# Changing a minibinder against a ToxN/AbiQ family toxin

The target is a ToxN/AbiQ family toxin of a type III toxin-antitoxin system from Eubacteriales.

Target sequence: MSITCCYIKEQYFKEHSSFVKMLDPGNTAKQSHRSYLCLKITNDGNDYYLPLRNNLGADVRPYGRIGHSVPSASRSDAGLDYRYALIVNDSKYIEIPTTQKIPNKQWNKITADYNNIISEFTVYLSGFKKALKKNRINREALYRESSLINFTSELTS

Starting binder: MSAKEEYKKFIKFLKSEVKRYIKDYDPDLSYEIIKNALKSQADRFKEYMKENFSSKDVKKLEKDFDKKFKSLLKKLKKKF

Co-folded model of the target and the binder:
């Protein structure tokens, strides 16, 4: 199975303007130009999209708990941010570019680390689901800013 | 913070994570999934140490870390 990076169409963000905890809220053009890593989890059924960010932030340490470090030539703290993962189960919203747009250094790291990224995100998602079930999302720094709160029906079905 | 202090802090973090995985057992998380996540965290931490401290300062600490990490993974595996 090939590893895929894609864009999410501007239409998705316009139609879901009520979603909370989103990257670049209100700027659908910027949202649609962000690269996402496409990811499936065994026995899960959802299509996950992990955003690539230029800066994981000062509070996002390189421990792989809330993100995966993917440095670029210009951004040593760039990476995939698990907190802002989206579930997009309708392929009409997905754009797969004909040529891969992520800089080669970052793409090579993503592909080399792909199984680790799946494992890290699976663990993050498990923790989020547990916090959701126990009504602890707003109490836990790991989860309180996560876009996954928009997808509770997909995560509990 | 010194290299030794950074390693101490990270070992404490890993011990806490292993304890949490054992206590909050999730049947959908296999040992291999958790091990891969922990190894990824350890690999990124080693990169961080090499970026921020001299190789001389981190070489001995890394050897000690690998021994402790192997022990933590054995403890985790016994639960699963």
């Amino acid at each position: 199975m090939s590893i895929t990076c894609c864009y999410i169409k501007e239409q998705y963000f316009k139609e879901h303007s009520s979603f909370v905890k989103m990257l670049d809220p209100g700027n659908t053009a910027k949202q649609s130009h962000r690269s996402y890593l496409c990811l499936k989890i065994t026995n899960d059924g959802n299509d996950y999209y992990l955003p690539l960010r230029n800066n994981l932030g000062a509070d996002v340490r390189p421990y792989g708990r809330i993100g995966h470090s993917v440095p670029s030539a210009s951004r040593s703290d760039a990476g995939l941010d698990y907190r802002y993962a989206l579930i997009v189960n309708d392929s009409k919203y997905i754009e797969i570019p004909t040529t891969q747009k992520i800089p080669n250094k970052q793409w090579n790291k993503i592909t080399a680390d792909y199984n680790n990224i799946i494992s890290e995100f699976t663990v993050y998602l498990s923790g989020f689901k547990k916090a959701l079930k126990k009504n602890r999302i707003n109490r836990e720094a790991l989860y309180r800013e996560s876009s996954l709160i928009n997808f509770t029906s997909e995560l509990t079905s | 913070m010194s290299a030794k202090e950074e390693y101490k802090k990270f070992i404490k973090f890993l011990k806490s994570e292993v304890k949490r995985y054992i206590k909050d057992y999730d049947p959908d998380l296999s040992y291999e999934i958790i091990k891969n996540a922990l190894k990824s965290q350890a690999d990124r931490f080693k990169e961080y140490m090499k970026e921020n401290f001299s190789s001389k300062d981190v070489k001995k600490l890394e050897k000690d870390f690998d021994k402790k990490f192997k022990s933590l993974l054995k403890k985790l595996k016994k639960k699963f």

All structures and binding effects here are computed, and only experiments could confirm them.

## Design 1: Q41Y

My guess from the prediction is that Q41Y strengthens binding. In the binder's second helix, glutamine hydrogen-bonds to the backbone of target Y63 and touches G64. Tyrosine gives up that bond but lies against target Y63, G64, R65 and E120, and this broader contact probably outweighs the loss. This design becomes the parent.

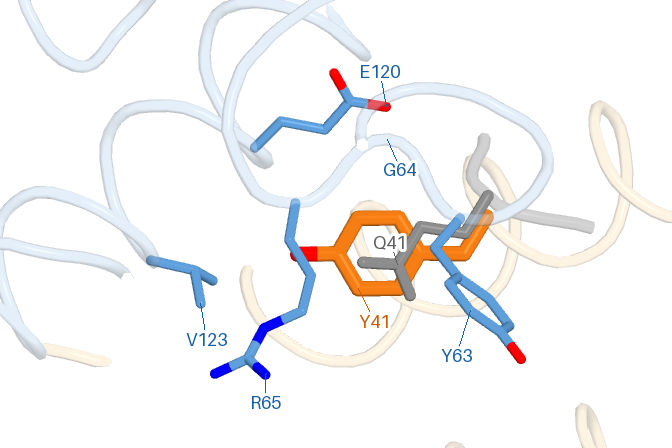
Q41Y, with the old side chain gray, the new one orange, and target Y63, G64, R65, E120 and V123 blue. The close-ups each come from a single predicted structure, whose polar contacts are dashed; only those that persist from model to model count as bonds in the text.

## Design 2: L29T

L29T is worth a look, because it is predicted to impair binding. Leucine, in the loop between the binder's helices, covers target T122, V123 and S126. The shorter threonine reaches only S126, where a new hydrogen bond apparently cannot replace the nonpolar contact. L29 stays.

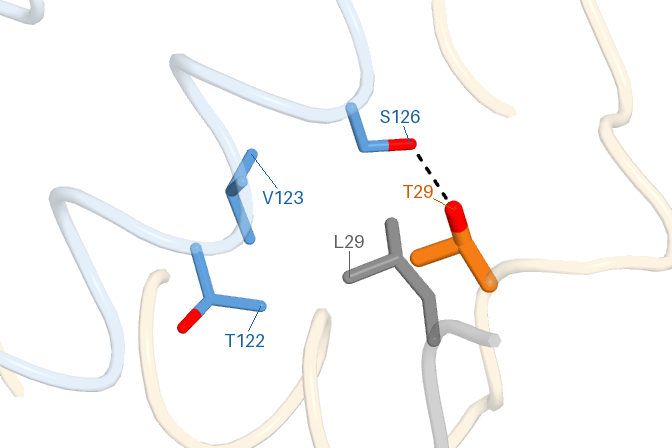
L29T beside target T122, V123 and S126.

## Design 3: Y41V

For Y41V, the model expects binding to fall sharply. Tyrosine spans from the target's Y63–R65 loop to E120 on a helix, whereas valine only grazes P62 and Y63. The position seems to need reach, and the parent keeps Y41.

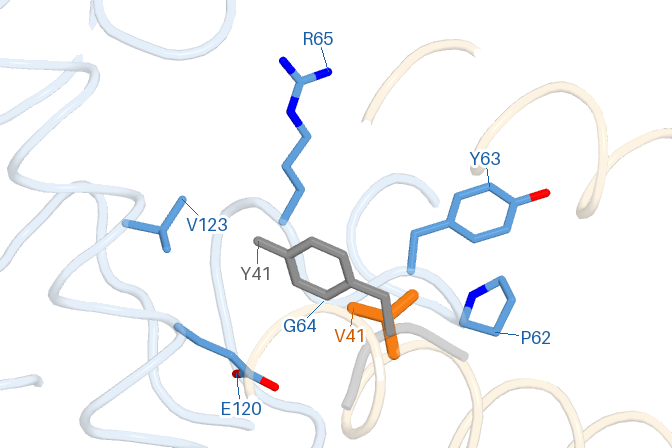
Y41V with target P62 to R65, E120 and V123.

## Design 4: E17V

Going by the prediction, E17V leaves binding about unchanged. Glutamate in the binder's first helix forms a salt bridge with target R65, which valine hardly reaches. A new bridge from binder R20 to target E140 may compensate, although R20 also nears the target's positive R136. E17 is retained.

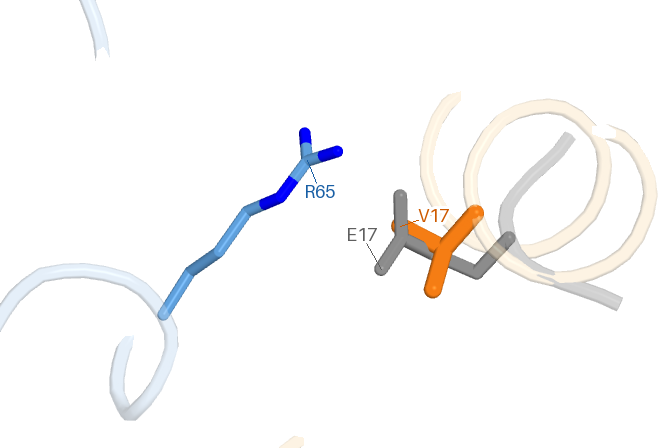
E17V next to target R65.

## Design 5: K9N

K9N deserves a look, because it hardly moves predicted binding. Lysine and asparagine at this first-helix position both just brush target Y63, so there is probably little contact to lose. The parent is unchanged.

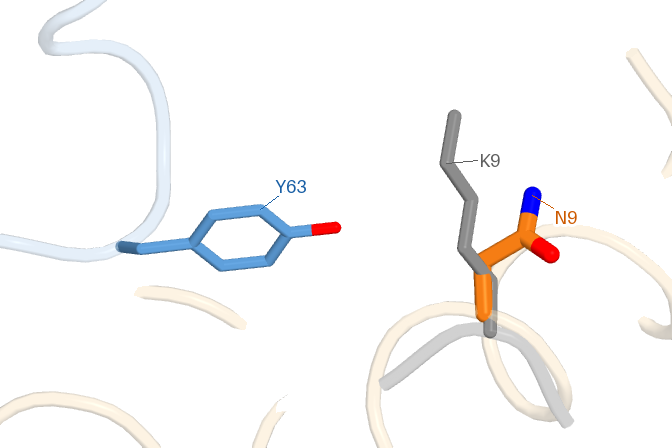
K9N near target Y63.

## Design 6: F13H

For F13H, the model expects binding to fall. Either ring, projecting from the first helix, rests against target Y63 and R65. Since the partners are the same, the cost may lie in burying the more polar histidine. The change is dropped.

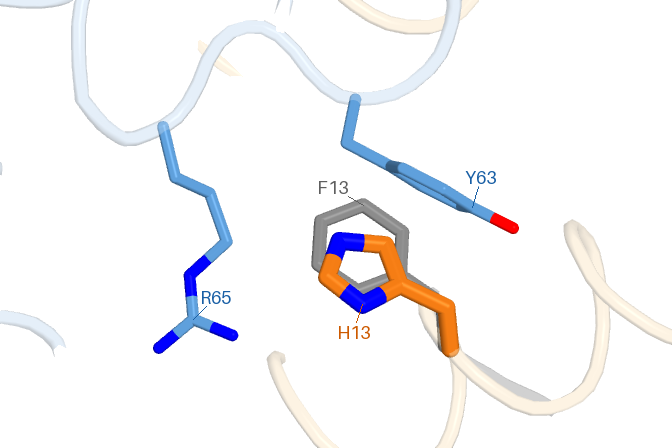
F13H against target Y63 and R65.

## Design 7: A37G

My reading of the prediction is that A37G weakens binding. Alanine in the second helix nestles against target S119, E120 and V123, while glycine only skims S119. Removing the methyl group probably leaves a gap and may loosen the helix, as binder L29, I33 and Y41 also lose contacts. A37 stays.

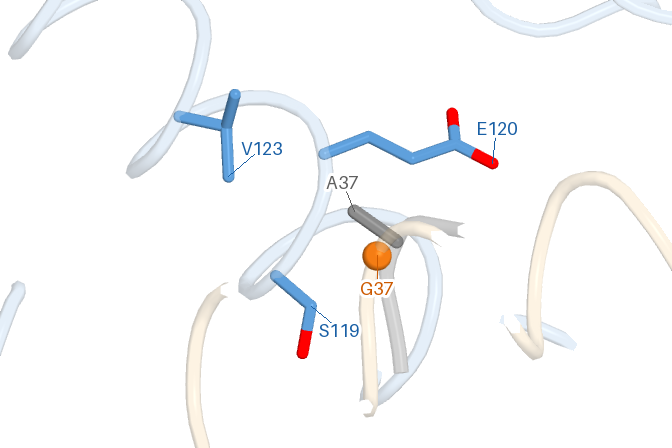
A37G with target S119, E120 and V123.

## Design 8: F13L

F13L is worth a look, because it is predicted to improve binding. Leucine keeps phenylalanine's contacts with target Y63 and R65, while binder E6 gains a hydrogen bond to Y63 and binder K9 settles against it. A smaller nonpolar side chain may let the first helix sit better. This design is the new parent.

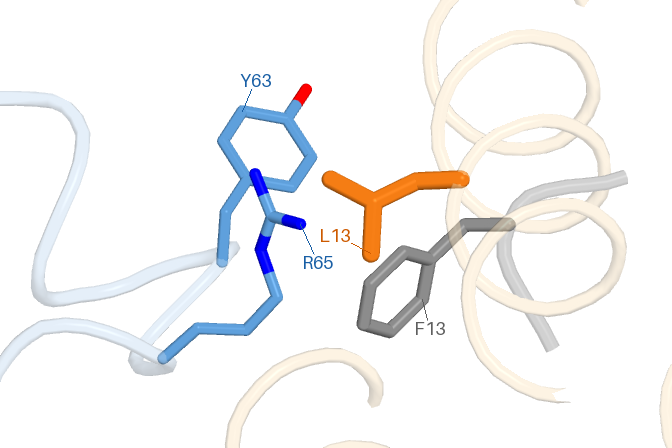
F13L beside target Y63 and R65.

## Design 9: E6Y

For E6Y, the model expects binding to fall steeply. Glutamate's hydrogen bond from the first helix to target Y63 disappears, and tyrosine makes only glancing contact with P62 and Y63. In this parent, the ring seems to offer little in return, so E6 remains.

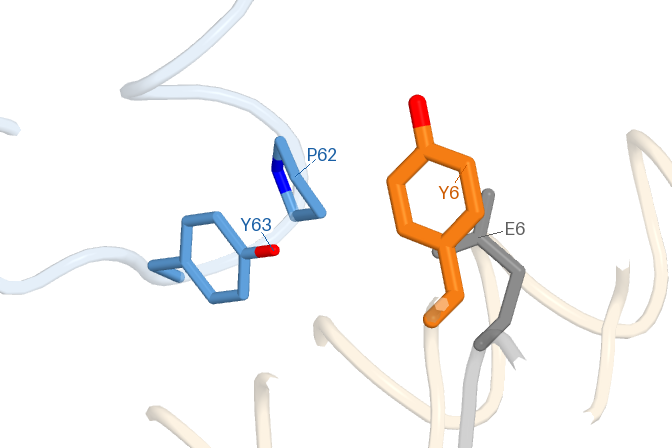
E6Y near target P62 and Y63.

## Design 10: Y21F + L29Q

My guess from the model is that Y21F + L29Q greatly weakens binding. At first-helix position 21, either ring touches target V123. In the loop, glutamine trades leucine's contact with target T122, V123 and S126 for a hydrogen bond to S126. That echoes L29T, but the effects of the two changes cannot be separated. Neither is kept.

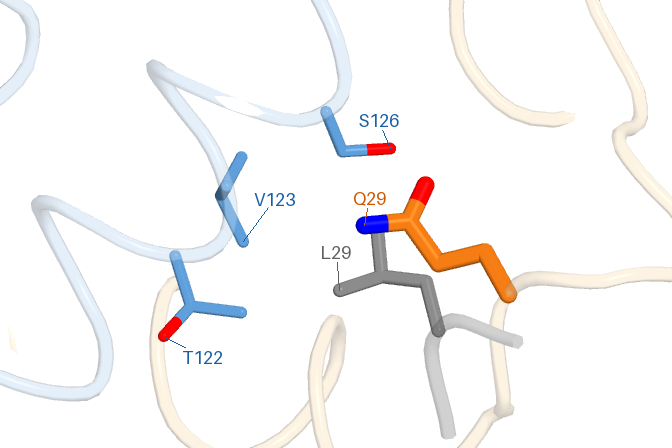
L29Q with target T122, V123 and S126.

## Design 11: E51W

E51W merits a look, because it is predicted to impair binding severely. Glutamate in the second helix forms a salt bridge with target R61, whereas tryptophan finds no lasting partner. Bulk appears to be a poor substitute for the charge pair, and E51 stays.

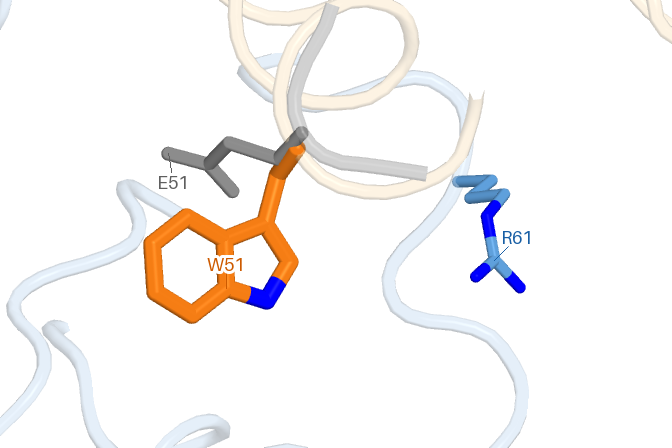
E51W and target R61.

## Design 12: N36T

For N36T, the model expects binding to rise. Asparagine in the second helix scarcely meets target S119, but threonine sits against it. Its branched shape and methyl group plausibly fit better where the two helices come close. T36 joins the parent.

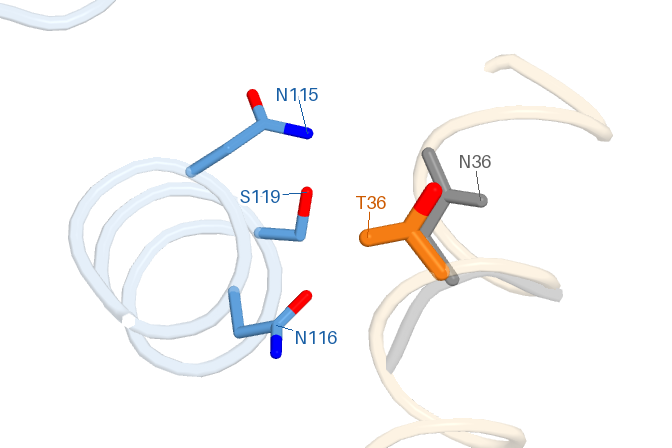
N36T beside target N115, N116 and S119.

## Design 13: Y48F

The prediction suggests that Y48F weakens binding. Both rings lean on target P62 from the second helix, so the contacts do not explain why the hydroxyl matters. Y48 is retained.

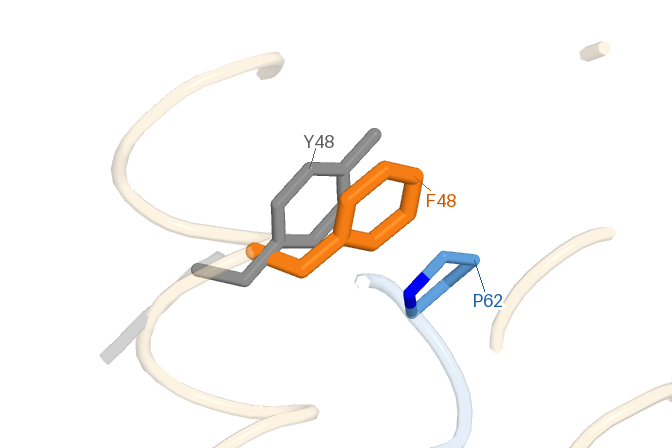
Y48F against target P62.

## Design 14: L13Y

L13Y is worth a look, because it is expected to impair binding greatly. Leucine touches target Y63 and R65, while tyrosine keeps only R65, and binder E17 no longer lies against that arginine. Together with the histidine and phenylalanine results, this suggests a preference for a compact, nonpolar side chain. L13 stays.

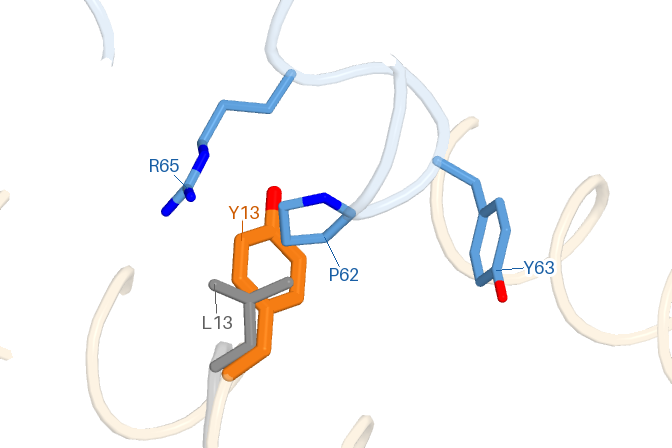
L13Y with target P62, Y63 and R65.

## Design 15: Y21V

For Y21V, the model expects binding to hold about level. Tyrosine touches target V123, and valine makes no consistent contact. The ring may be dispensable because binder L29 and A37 also cover V123. The change is not carried forward.

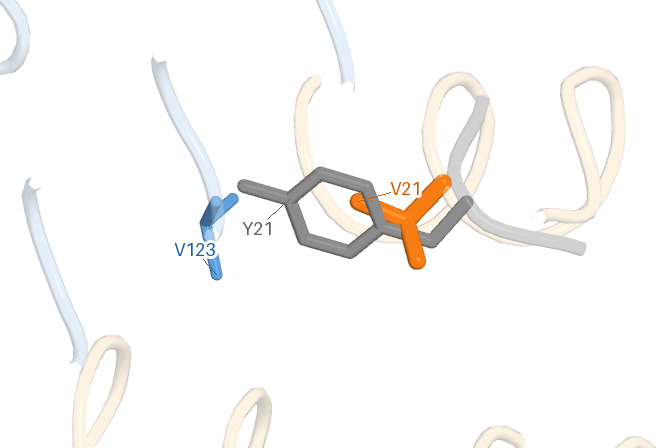
Y21V near target V123.

## Design 16: E6Y + Y41R

My guess from the prediction is that E6Y + Y41R strengthens binding. Binder Y6 gives up glutamate's hydrogen bond to target Y63 but now lies against P62 and Y63. Binder R41 keeps tyrosine's contact with target R65, loses E120 and hydrogen-bonds to the Y63 backbone. Elsewhere, binder K9 gains a salt bridge with target D59, and binder R44 a hydrogen bond to target H68.

E6Y alone fares much worse in an earlier parent, so its effect may depend on its surroundings. Y41R is never tested alone, and neither change can take the credit. Both enter the parent.

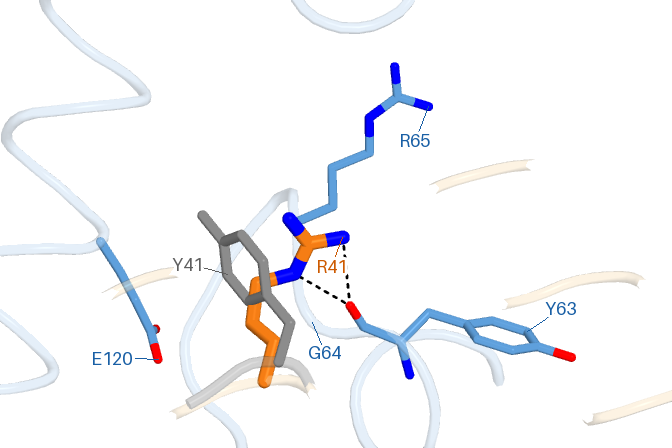
Y41R with target Y63, G64, R65 and E120.

## Design 17: Y6R

Y6R deserves a look, because it leaves predicted binding about the same. Arginine exchanges the ring's contact with target P62 and Y63 for a hydrogen bond to Y63, apparently an even trade. The parent keeps Y6.

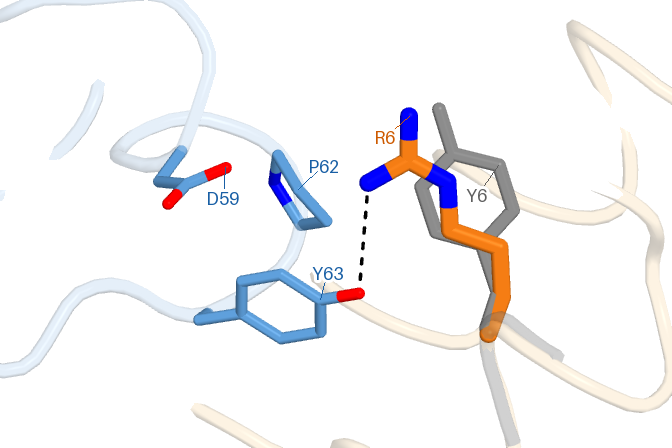
Y6R near target D59, P62 and Y63.

## What this target wants

Design 16 is the best overall, with predicted binding far better than the start. It carries E6Y + F13L + N36T + Q41R.

Final binder: MSAKEYYKKFIKLLKSEVKRYIKDYDPDLSYEIIKTALKSRADRFKEYMKENFSSKDVKKLEKDFDKKFKSLLKKLKKKF

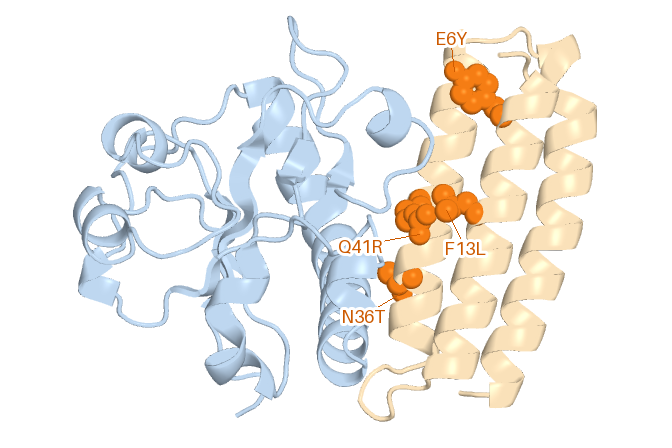
The final complex, with the target pale blue, the binder pale orange and side chains that differ from the start as orange spheres.

Along the target's R61–R65 loop, the predictions favor a compact, nonpolar leucine at binder position 13 and a long side chain at 41, either tyrosine or, alongside Y6, arginine. They also favor binder Y48 against target P62 and binder E51 paired with target R61. With R41 present, binder position 6 accepts tyrosine or arginine.

Along the target's S119–S126 helical stretch, they favor close-fitting binder side chains: leucine at 29, threonine at 36 and alanine at 37. Binder positions 9, 17 and 21 tolerate the single changes tried.

In the binder, the predictions argue against polar replacements at 29, rings at 13, glycine at 37, valine at 41, phenylalanine at 48, tryptophan at 51, and E6Y on its own.